# Nanobody substitutions at the interface with Avd

The target was the bacterial diversity-generating retroelement protein Avd.

Target sequence: MSNKEIKIIPVLYDLILWYSPKISQYPKKFKYTIGDRITNSMLEILETVIEAKYSSDQKSDFLRKANLHLEKLRFLVRLSKDLQCISIKSFEYAANKINEIGRMIGGWEKYSRQKENGQKI

Starting nanobody, numbered sequentially along the chain: EVQLVESGGGLVQAGGSLRLFCAASGFTPSSPLMAWLRQAPGKRREWVALILTKTIIRYADSVKDRFTISRDNAKNTVSLQMNSLKPEDTAIYFCARLYDDPFDLWGQGTQVTVSS

A model of the two together, with the target as the first chain:
Amino acid sequence: MSNKEIKIIPVLYDLILWYSPKISQYPKKFKYTIGDRITNSMLEILETVIEAKYSSDQKSDFLRKANLHLEKLRFLVRLSKDLQCISIKSFEYAANKINEIGRMIGGWEKYSRQKENGQKI
Amino acid sequence: EVQLVESGGGLVQAGGSLRLFCAASGFTPSSPLMAWLRQAPGKRREWVALILTKTIIRYADSVKDRFTISRDNAKNTVSLQMNSLKPEDTAIYFCARLYDDPFDLWGQGTQVTVSS
Repeated sequence: MSNKEIKIIPVLYDLILWYSPKISQYPKKFKYTIGDRITNSMLEILETVIEAKYSSDQKSDFLRKANLHLEKLRFLVRLSKDLQCISIKSFEYAANKINEIGRMIGGWEKYSRQKENGQKI
Repeated sequence: EVQLVESGGGLVQAGGSLRLFCAASGFTPSSPLMAWLRQAPGKRREWVALILTKTIIRYADSVKDRFTISRDNAKNTVSLQMNSLKPEDTAIYFCARLYDDPFDLWGQGTQVTVSS
């Protein structure tokens, strides 16, 4: 279980580095609106995952919050494709990485929630 | 061997400034998310500033607009400029490379004490 929580940060960091140049190529009217929101969503997920990492008793709460930011990110990335700010290939790559991150957050949240509920002895 | 060594801590009056330094040696980052964290007595460790690239930087709300993180690639250092210091900023400050759990790197910490 702990190995899965570890891998979220590397995958998310790589996604941030990969996506940032794409945002630089957005049409100006979308760069500082949709582009900025994508950047902020990815960074909020990272910050919330770091908070979960160092929480002793609120990991599942932070991870549910991270998942909500991830759903916002999904929407903005699809919107970017529909507005032709990124190619279909770039959208598919980003969607696959977002799905990978989502599975890791979901698994870690379930594990943490069970552990937080079961810590009676 | 990869090491992170913090310096620049000390005692300062409220409203003052300090600059912390973090020197990395043997460091060959493939994912160089660097951070400053702090731990006050009796509290859990909390992140203070994150730097992913020269332009992708985040701060905790409690230090926003007072602290500035920067990286000097030529000197292989990360620094934290701390302005308008408050007694609540009193803590041990740690430099860290955050990546995955068994391979996170931490310095030894440097004490910052802000007197009223």

All structures and binding outcomes reported here were computed, not measured.

## Contacts across the CDR loops

The first design carried P32->M + D100->E + P102->T. Binder P32, in CDR1, had rested against target Y13, while D100 and P102, in CDR3, had touched target I6. In predicted binding, it was a large step backward from the starting design, which remained the current lead. No reliable binding arrangement emerged. Replacing two prolines may have loosened the loops, but no single substitution could be blamed.

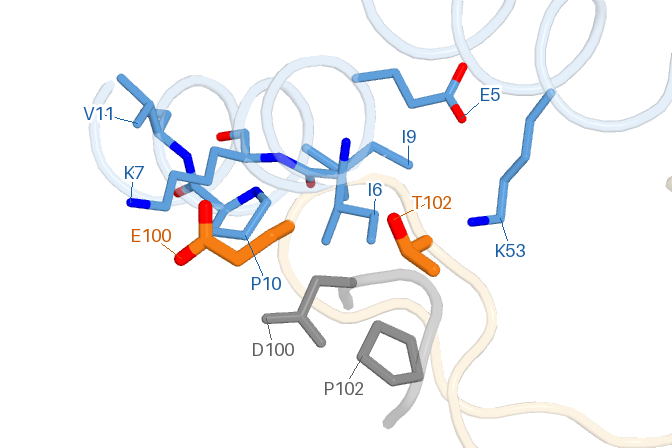
D100->E and P102->T near target I6, P10 and K53, with the variant overlaid on the earlier pose, old side chains in gray, new ones in orange and target residues in blue. Throughout, dashed lines are the polar contacts of just the one model drawn; only those that persist from model to model count as bonds in the text.

The next design combined T53->S + R58->K + Y99->V. In CDR2, T53 had grazed target L17, and R58 had lain against target L43 while forming a salt bridge with target E47. CDR3 Y99 had contacted target P10. With these substitutions adopted, the binder was predicted to bind far more loosely, and its position on the target was uncertain. Lysine keeps arginine's charge but has less reach and fewer hydrogen-bond donors, which may have mattered at E47.

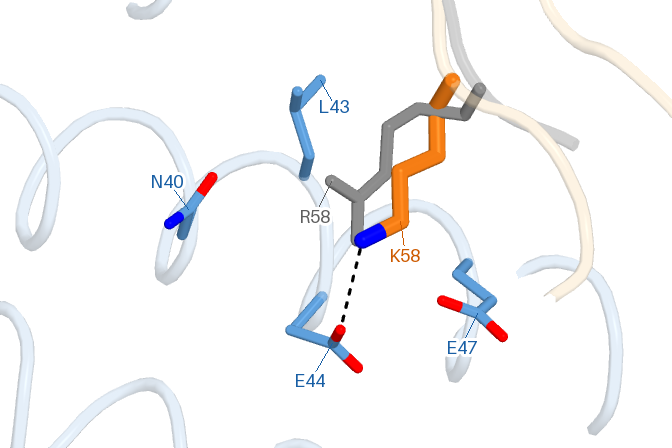
R58->K beside target L43, E44 and E47.

L33->G + I56->M + D101->V altered all three CDRs. Binder L33 had packed against target Y13 and L46, and I56 against target L43. D101 had touched target I6 and paired with target K53, close to the like charge of target E5. Upon substitution, the modelled complex formed much less readily, with no dependable geometry. Glycine removed a hydrophobic side chain entirely, a plausible cost that could not be separated from the other changes.

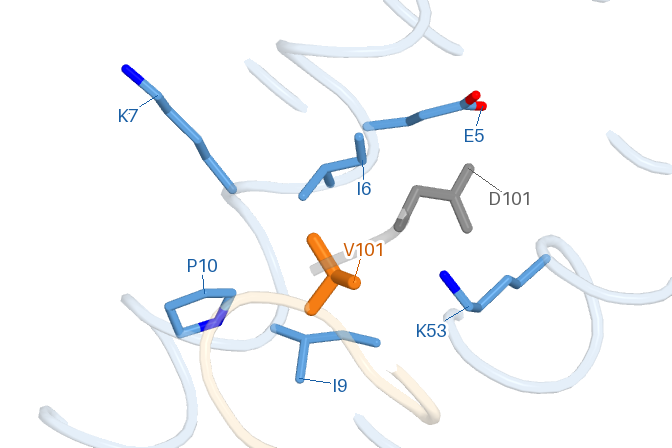
D101->V near target E5, I6 and K53, with the variant overlaid on the earlier pose.

## Charged contacts and CDR1 packing

D101->S alone replaced the CDR3 aspartate between target E5 and K53. With it, the binder likely ranked alongside the current lead, which was retained. Serine kept the contact with target I6 but had neither the salt bridge to K53 nor the repulsion from E5. The two effects may have cancelled, and the charge appeared dispensable.

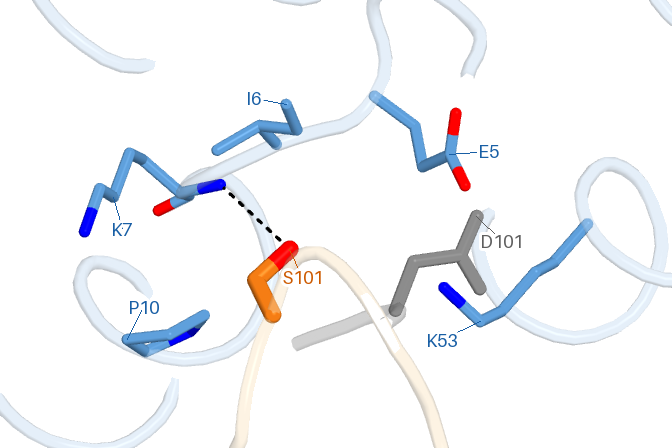
D101->S among target E5, I6 and K53.

L33->S put a small polar residue in place of the CDR1 leucine that met target Y13 and L46. The variant's predicted affinity sank far below that of the current lead, and the binder could not be placed with confidence. Since this was the only change, it suggested that the aromatic and aliphatic surface here needed a well-fitting nonpolar partner.

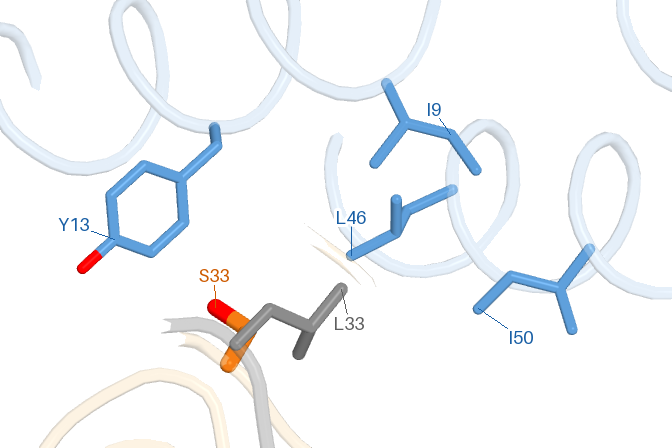
L33->S near target I9, Y13, L46 and I50.

L33->I + R58->K + D104->G changed the same leucine, the arginine paired with target E47, and a CDR3 aspartate paired with target K53. Together they presumably made the binder far inferior to the current lead. The complex was left unresolved. Isoleucine is hydrophobic but branches closer to the backbone than leucine, and glycine cannot form a salt bridge, so both packing and charge pairing may have suffered.

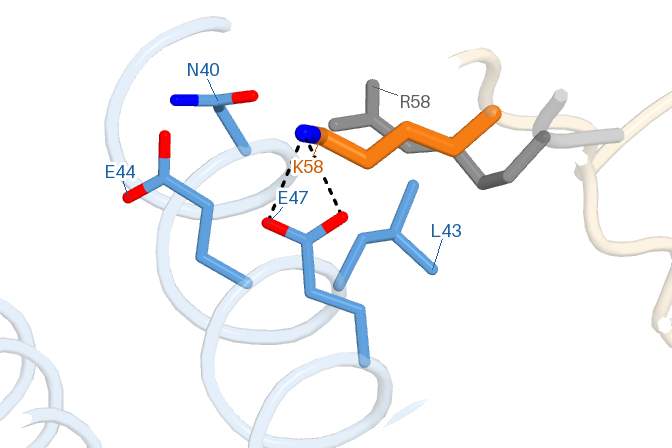
R58->K with target N40, L43, E44 and E47.

R58->K + D101->N + D104->E involved the binder's salt bridges, from R58 to target E47 and from both aspartates to target K53. In computed binding, the combination fell well behind the current lead and yielded no trustworthy structure. Each substitution was chemically conservative, but small changes in reach and charge may have added up.

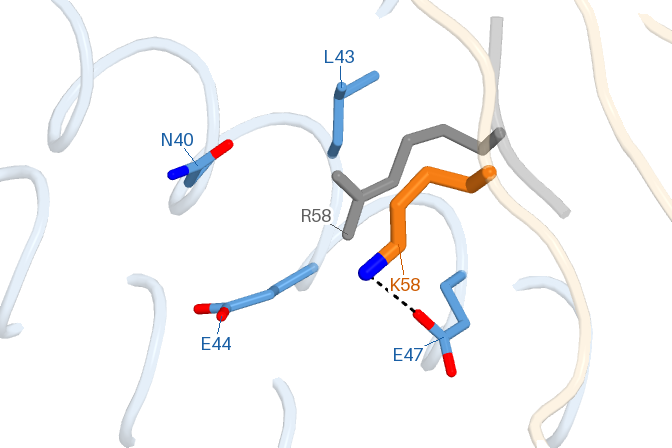
R58->K and the neighboring target residues L43 and E47.

## The helical face from target P10 to I50

L50->N replaced the CDR2 leucine that packed against target I50. Once it was adopted, the binder was expected to hold the target far more loosely, and no convincing placement was found. Asparagine is similar in size to leucine, so the likely problem was polarity: an isoleucine side chain offers an amide no hydrogen-bond partner.

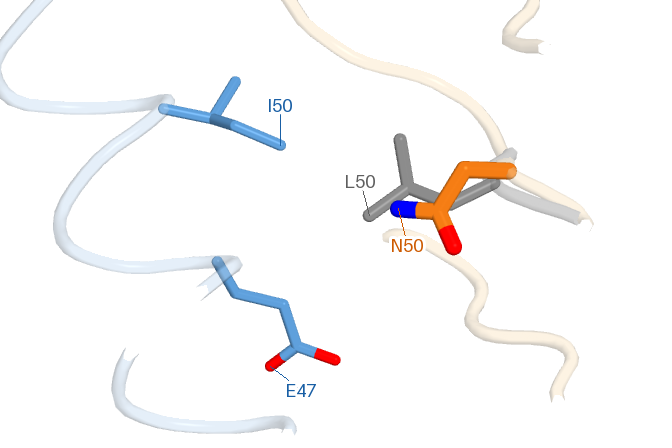
L50->N near target E47 and I50, with the variant overlaid on the earlier pose.

In R58->K + Y99->V + D100->S, the original binder residues had contacted target L43 and E47, P10, and I6, respectively. The complex was predicted to form far less readily and had no well-defined arrangement. Every design containing R58->K had fared badly, which cast suspicion on lysine opposite E47, although it was never tested alone.

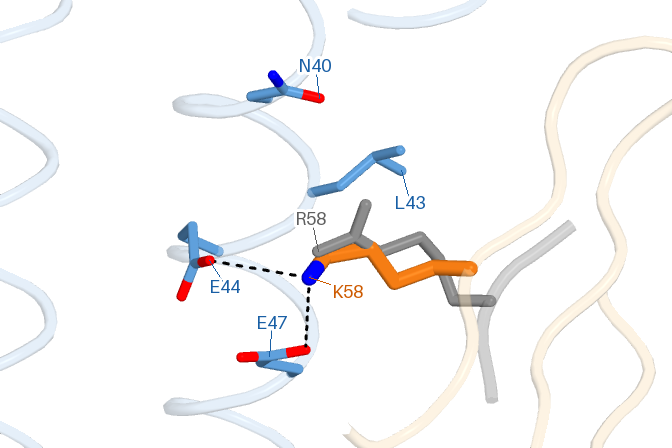
R58->K facing target L43, E44 and E47.

L52->F enlarged a CDR2 residue that nestled among target Y13, I16 and L46 and hydrogen-bonded to Y13 through its backbone. With phenylalanine, the binder likely ranked far below the current lead. Its contacts could not be assigned reliably. Hydrophobic character was preserved, so the rigid ring probably did not fit the space that leucine had filled.

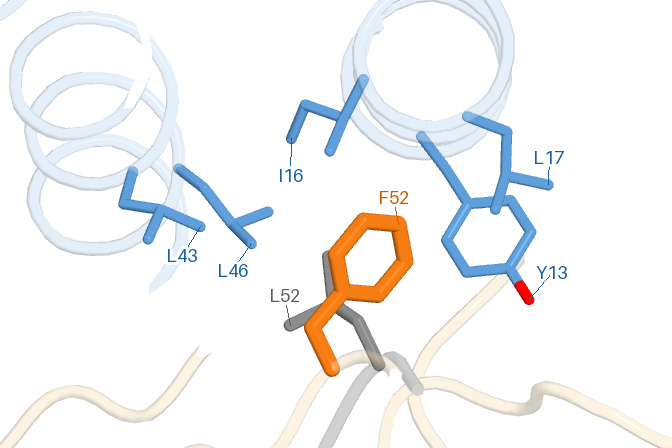
L52->F among target Y13, I16, L17, L43 and L46.

P32->T + L98->F + D101->Y changed the CDR1 proline on target Y13, the CDR3 leucine on target I50, and the aspartate beside target I6 and K53. This variant's affinity probably dropped far below that of the current lead, and the binding mode was undetermined. Two new aromatic rings may have crowded CDR3, though the threonine could also have contributed.

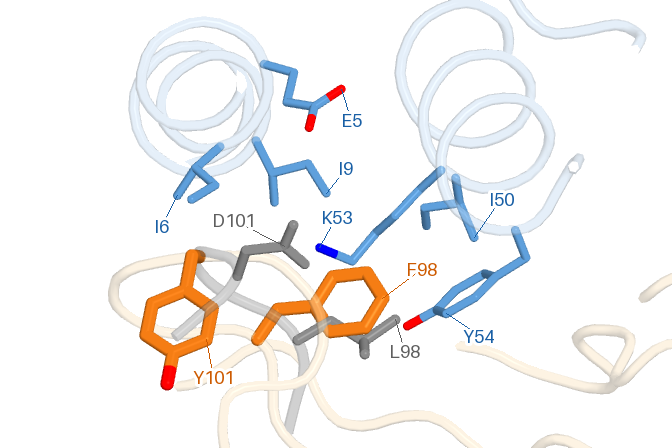
D101->Y and L98->F near target I6, I50, K53 and Y54, with the variant overlaid on the earlier pose.

## The loops around target Y13 and L43

P32->S alone replaced the proline resting on target Y13. It presumably made the binder superior to the current lead, and this design became the new lead. Serine only brushed Y13. Elsewhere, binder framework W47 gained a hydrogen bond to target E51, and binder D101 lost its contact with target I6. The local contacts did not explain the gain, but a small, less constrained residue may have let the binder settle differently.

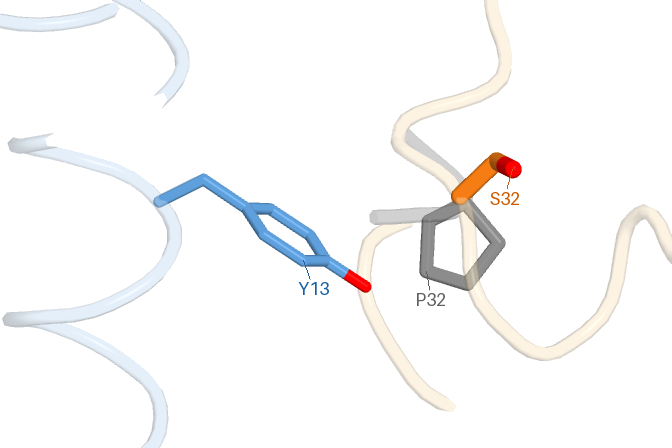
P32->S beside target Y13.

S32->Y + Y99->S + P102->E was built on that lead. Binder S32 had lightly touched target Y13, Y99 had contacted target P10, and P102 no longer had a consistent partner. In predicted binding, this was a major step backward from the current lead, with no credible docked structure. Tyrosine may have been too bulky at position 32, or losing the proline may have reshaped CDR3. The design did not distinguish these possibilities from an effect of Y99->S.

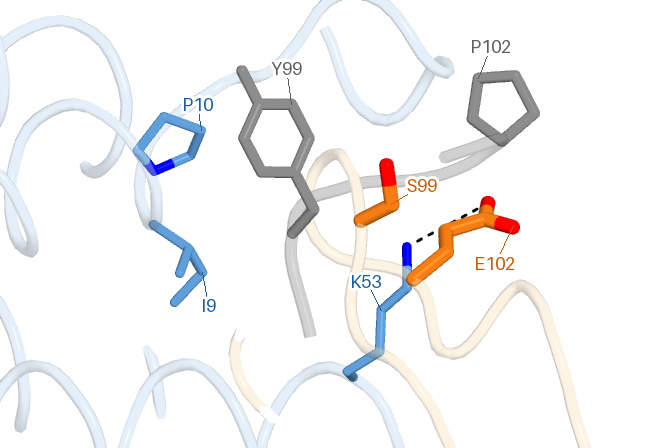
Y99->S and P102->E near target I9, P10 and K53.

I56->L exchanged the CDR2 isoleucine on target L43 for its isomer. With it adopted, the binder was predicted to bind about as before, and the substitution was not carried forward. Leucine traded the L43 packing for glancing contacts with target I16, S20 and T39, while binder framework R44 gained a hydrogen bond to target S56. The position appeared to tolerate either aliphatic shape, or the distant bond offset a local loss.

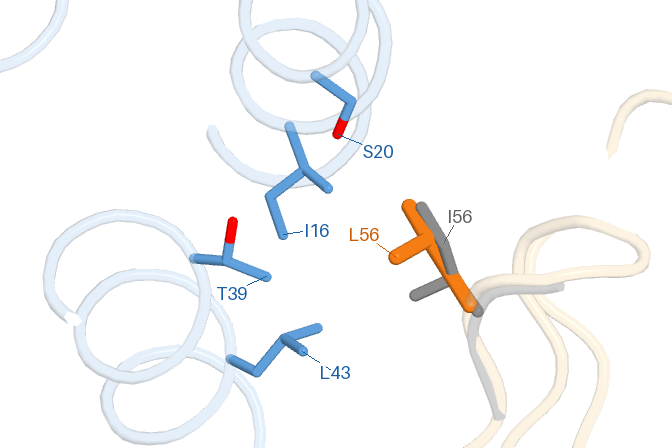
I56->L among target I16, S20, T39 and L43.

L33->W introduced a large aromatic residue where leucine met target Y13 and L46. Upon this change, the modelled complex formed much less readily than with the current lead. Tryptophan still contacted both residues, but binder L52 lost its packing against target Y13 and I16. The indole probably displaced that neighbor. Taken with the serine result, this suggested that position 33 needed the right size as well as nonpolar character.

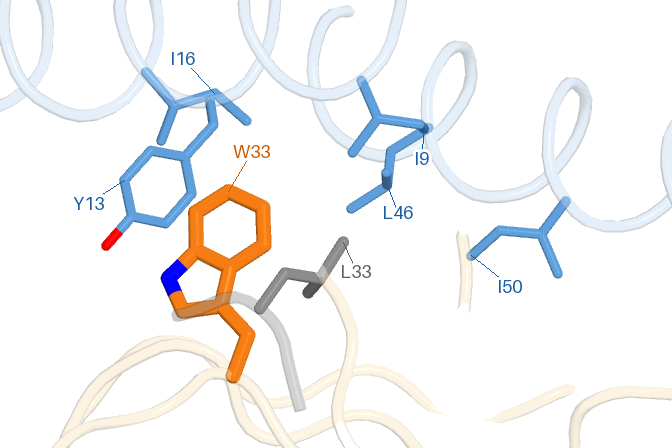
L33->W near target Y13, I16, L46 and I50.

T53->S + Y99->S + D101->S placed serines in CDR2 and CDR3. Binder T53 had skimmed target L17, Y99 had contacted target P10, and D101 had paired with target K53 near target E5. With these substitutions, the binder likely ranked above the current lead, and all three were kept.

Binder S53 still only grazed L17, whereas S99 now packed against target Y13. S101 contacted target I9 and hydrogen-bonded to K53, with no charge to repel E5. Binder S32 also gained a backbone hydrogen bond to Y13, and D104 gained a hydrogen bond to target Y54. Smaller side chains may have allowed the loops to sit closer. No substitution could take sole credit: D101->S had been neutral in the starting design, and the other two had appeared only in combinations that fared poorly.

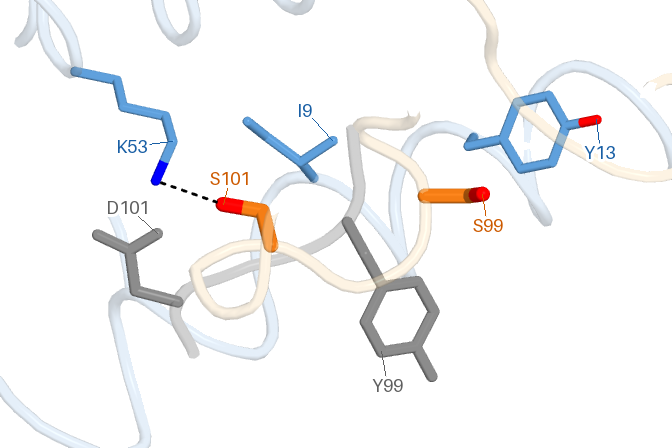
D101->S and Y99->S near target I9, Y13 and K53, with the previous binder overlaid on the new pose.

## The complete interface

The best design overall carried P32->S + T53->S + Y99->S + D101->S. It was predicted to bind far better than the starting nanobody, and its interface was modelled with confidence.

Final sequence: EVQLVESGGGLVQAGGSLRLFCAASGFTPSSSLMAWLRQAPGKRREWVALILSKTIIRYADSVKDRFTISRDNAKNTVSLQMNSLKPEDTAIYFCARLSDSPFDLWGQGTQVTVSS

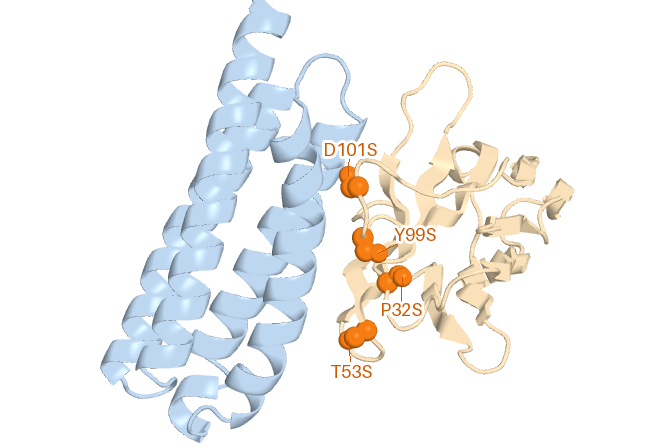
The whole final complex, with the target in pale blue, the binder in pale orange and side chains that differ from the start as orange spheres.

## What this target wants from a binder

The predictions favored medium-sized aliphatic side chains against the helical face formed by target Y13, I16, L43, L46 and I50. Binder L33, L50 and L52 had the strongest support, since every single substitution tried there was heavily penalized. Position 56 accepted isoleucine or leucine. Binder L98 and framework W47 also covered target I50, and framework L37 and W106 covered target Y54, although none was tested alone.

Around this core, the favored design kept R58 opposite target E47, D104 opposite target K53 and Y54, and P102 against target I6. Changes to these residues occurred only in poorly ranked combinations, so retaining them was the cautious choice. Serine was favored at binder position 32, beside target Y13, and as a group at 53, 99 and 101, where S101 could hydrogen-bond to K53 without placing a negative charge near target E5.

The changes to avoid, according to the predictions, were polar replacements for binder L33 or L50, aromatic enlargement of L33 or L52 and, less certainly, lysine at 58 or larger residues at 32.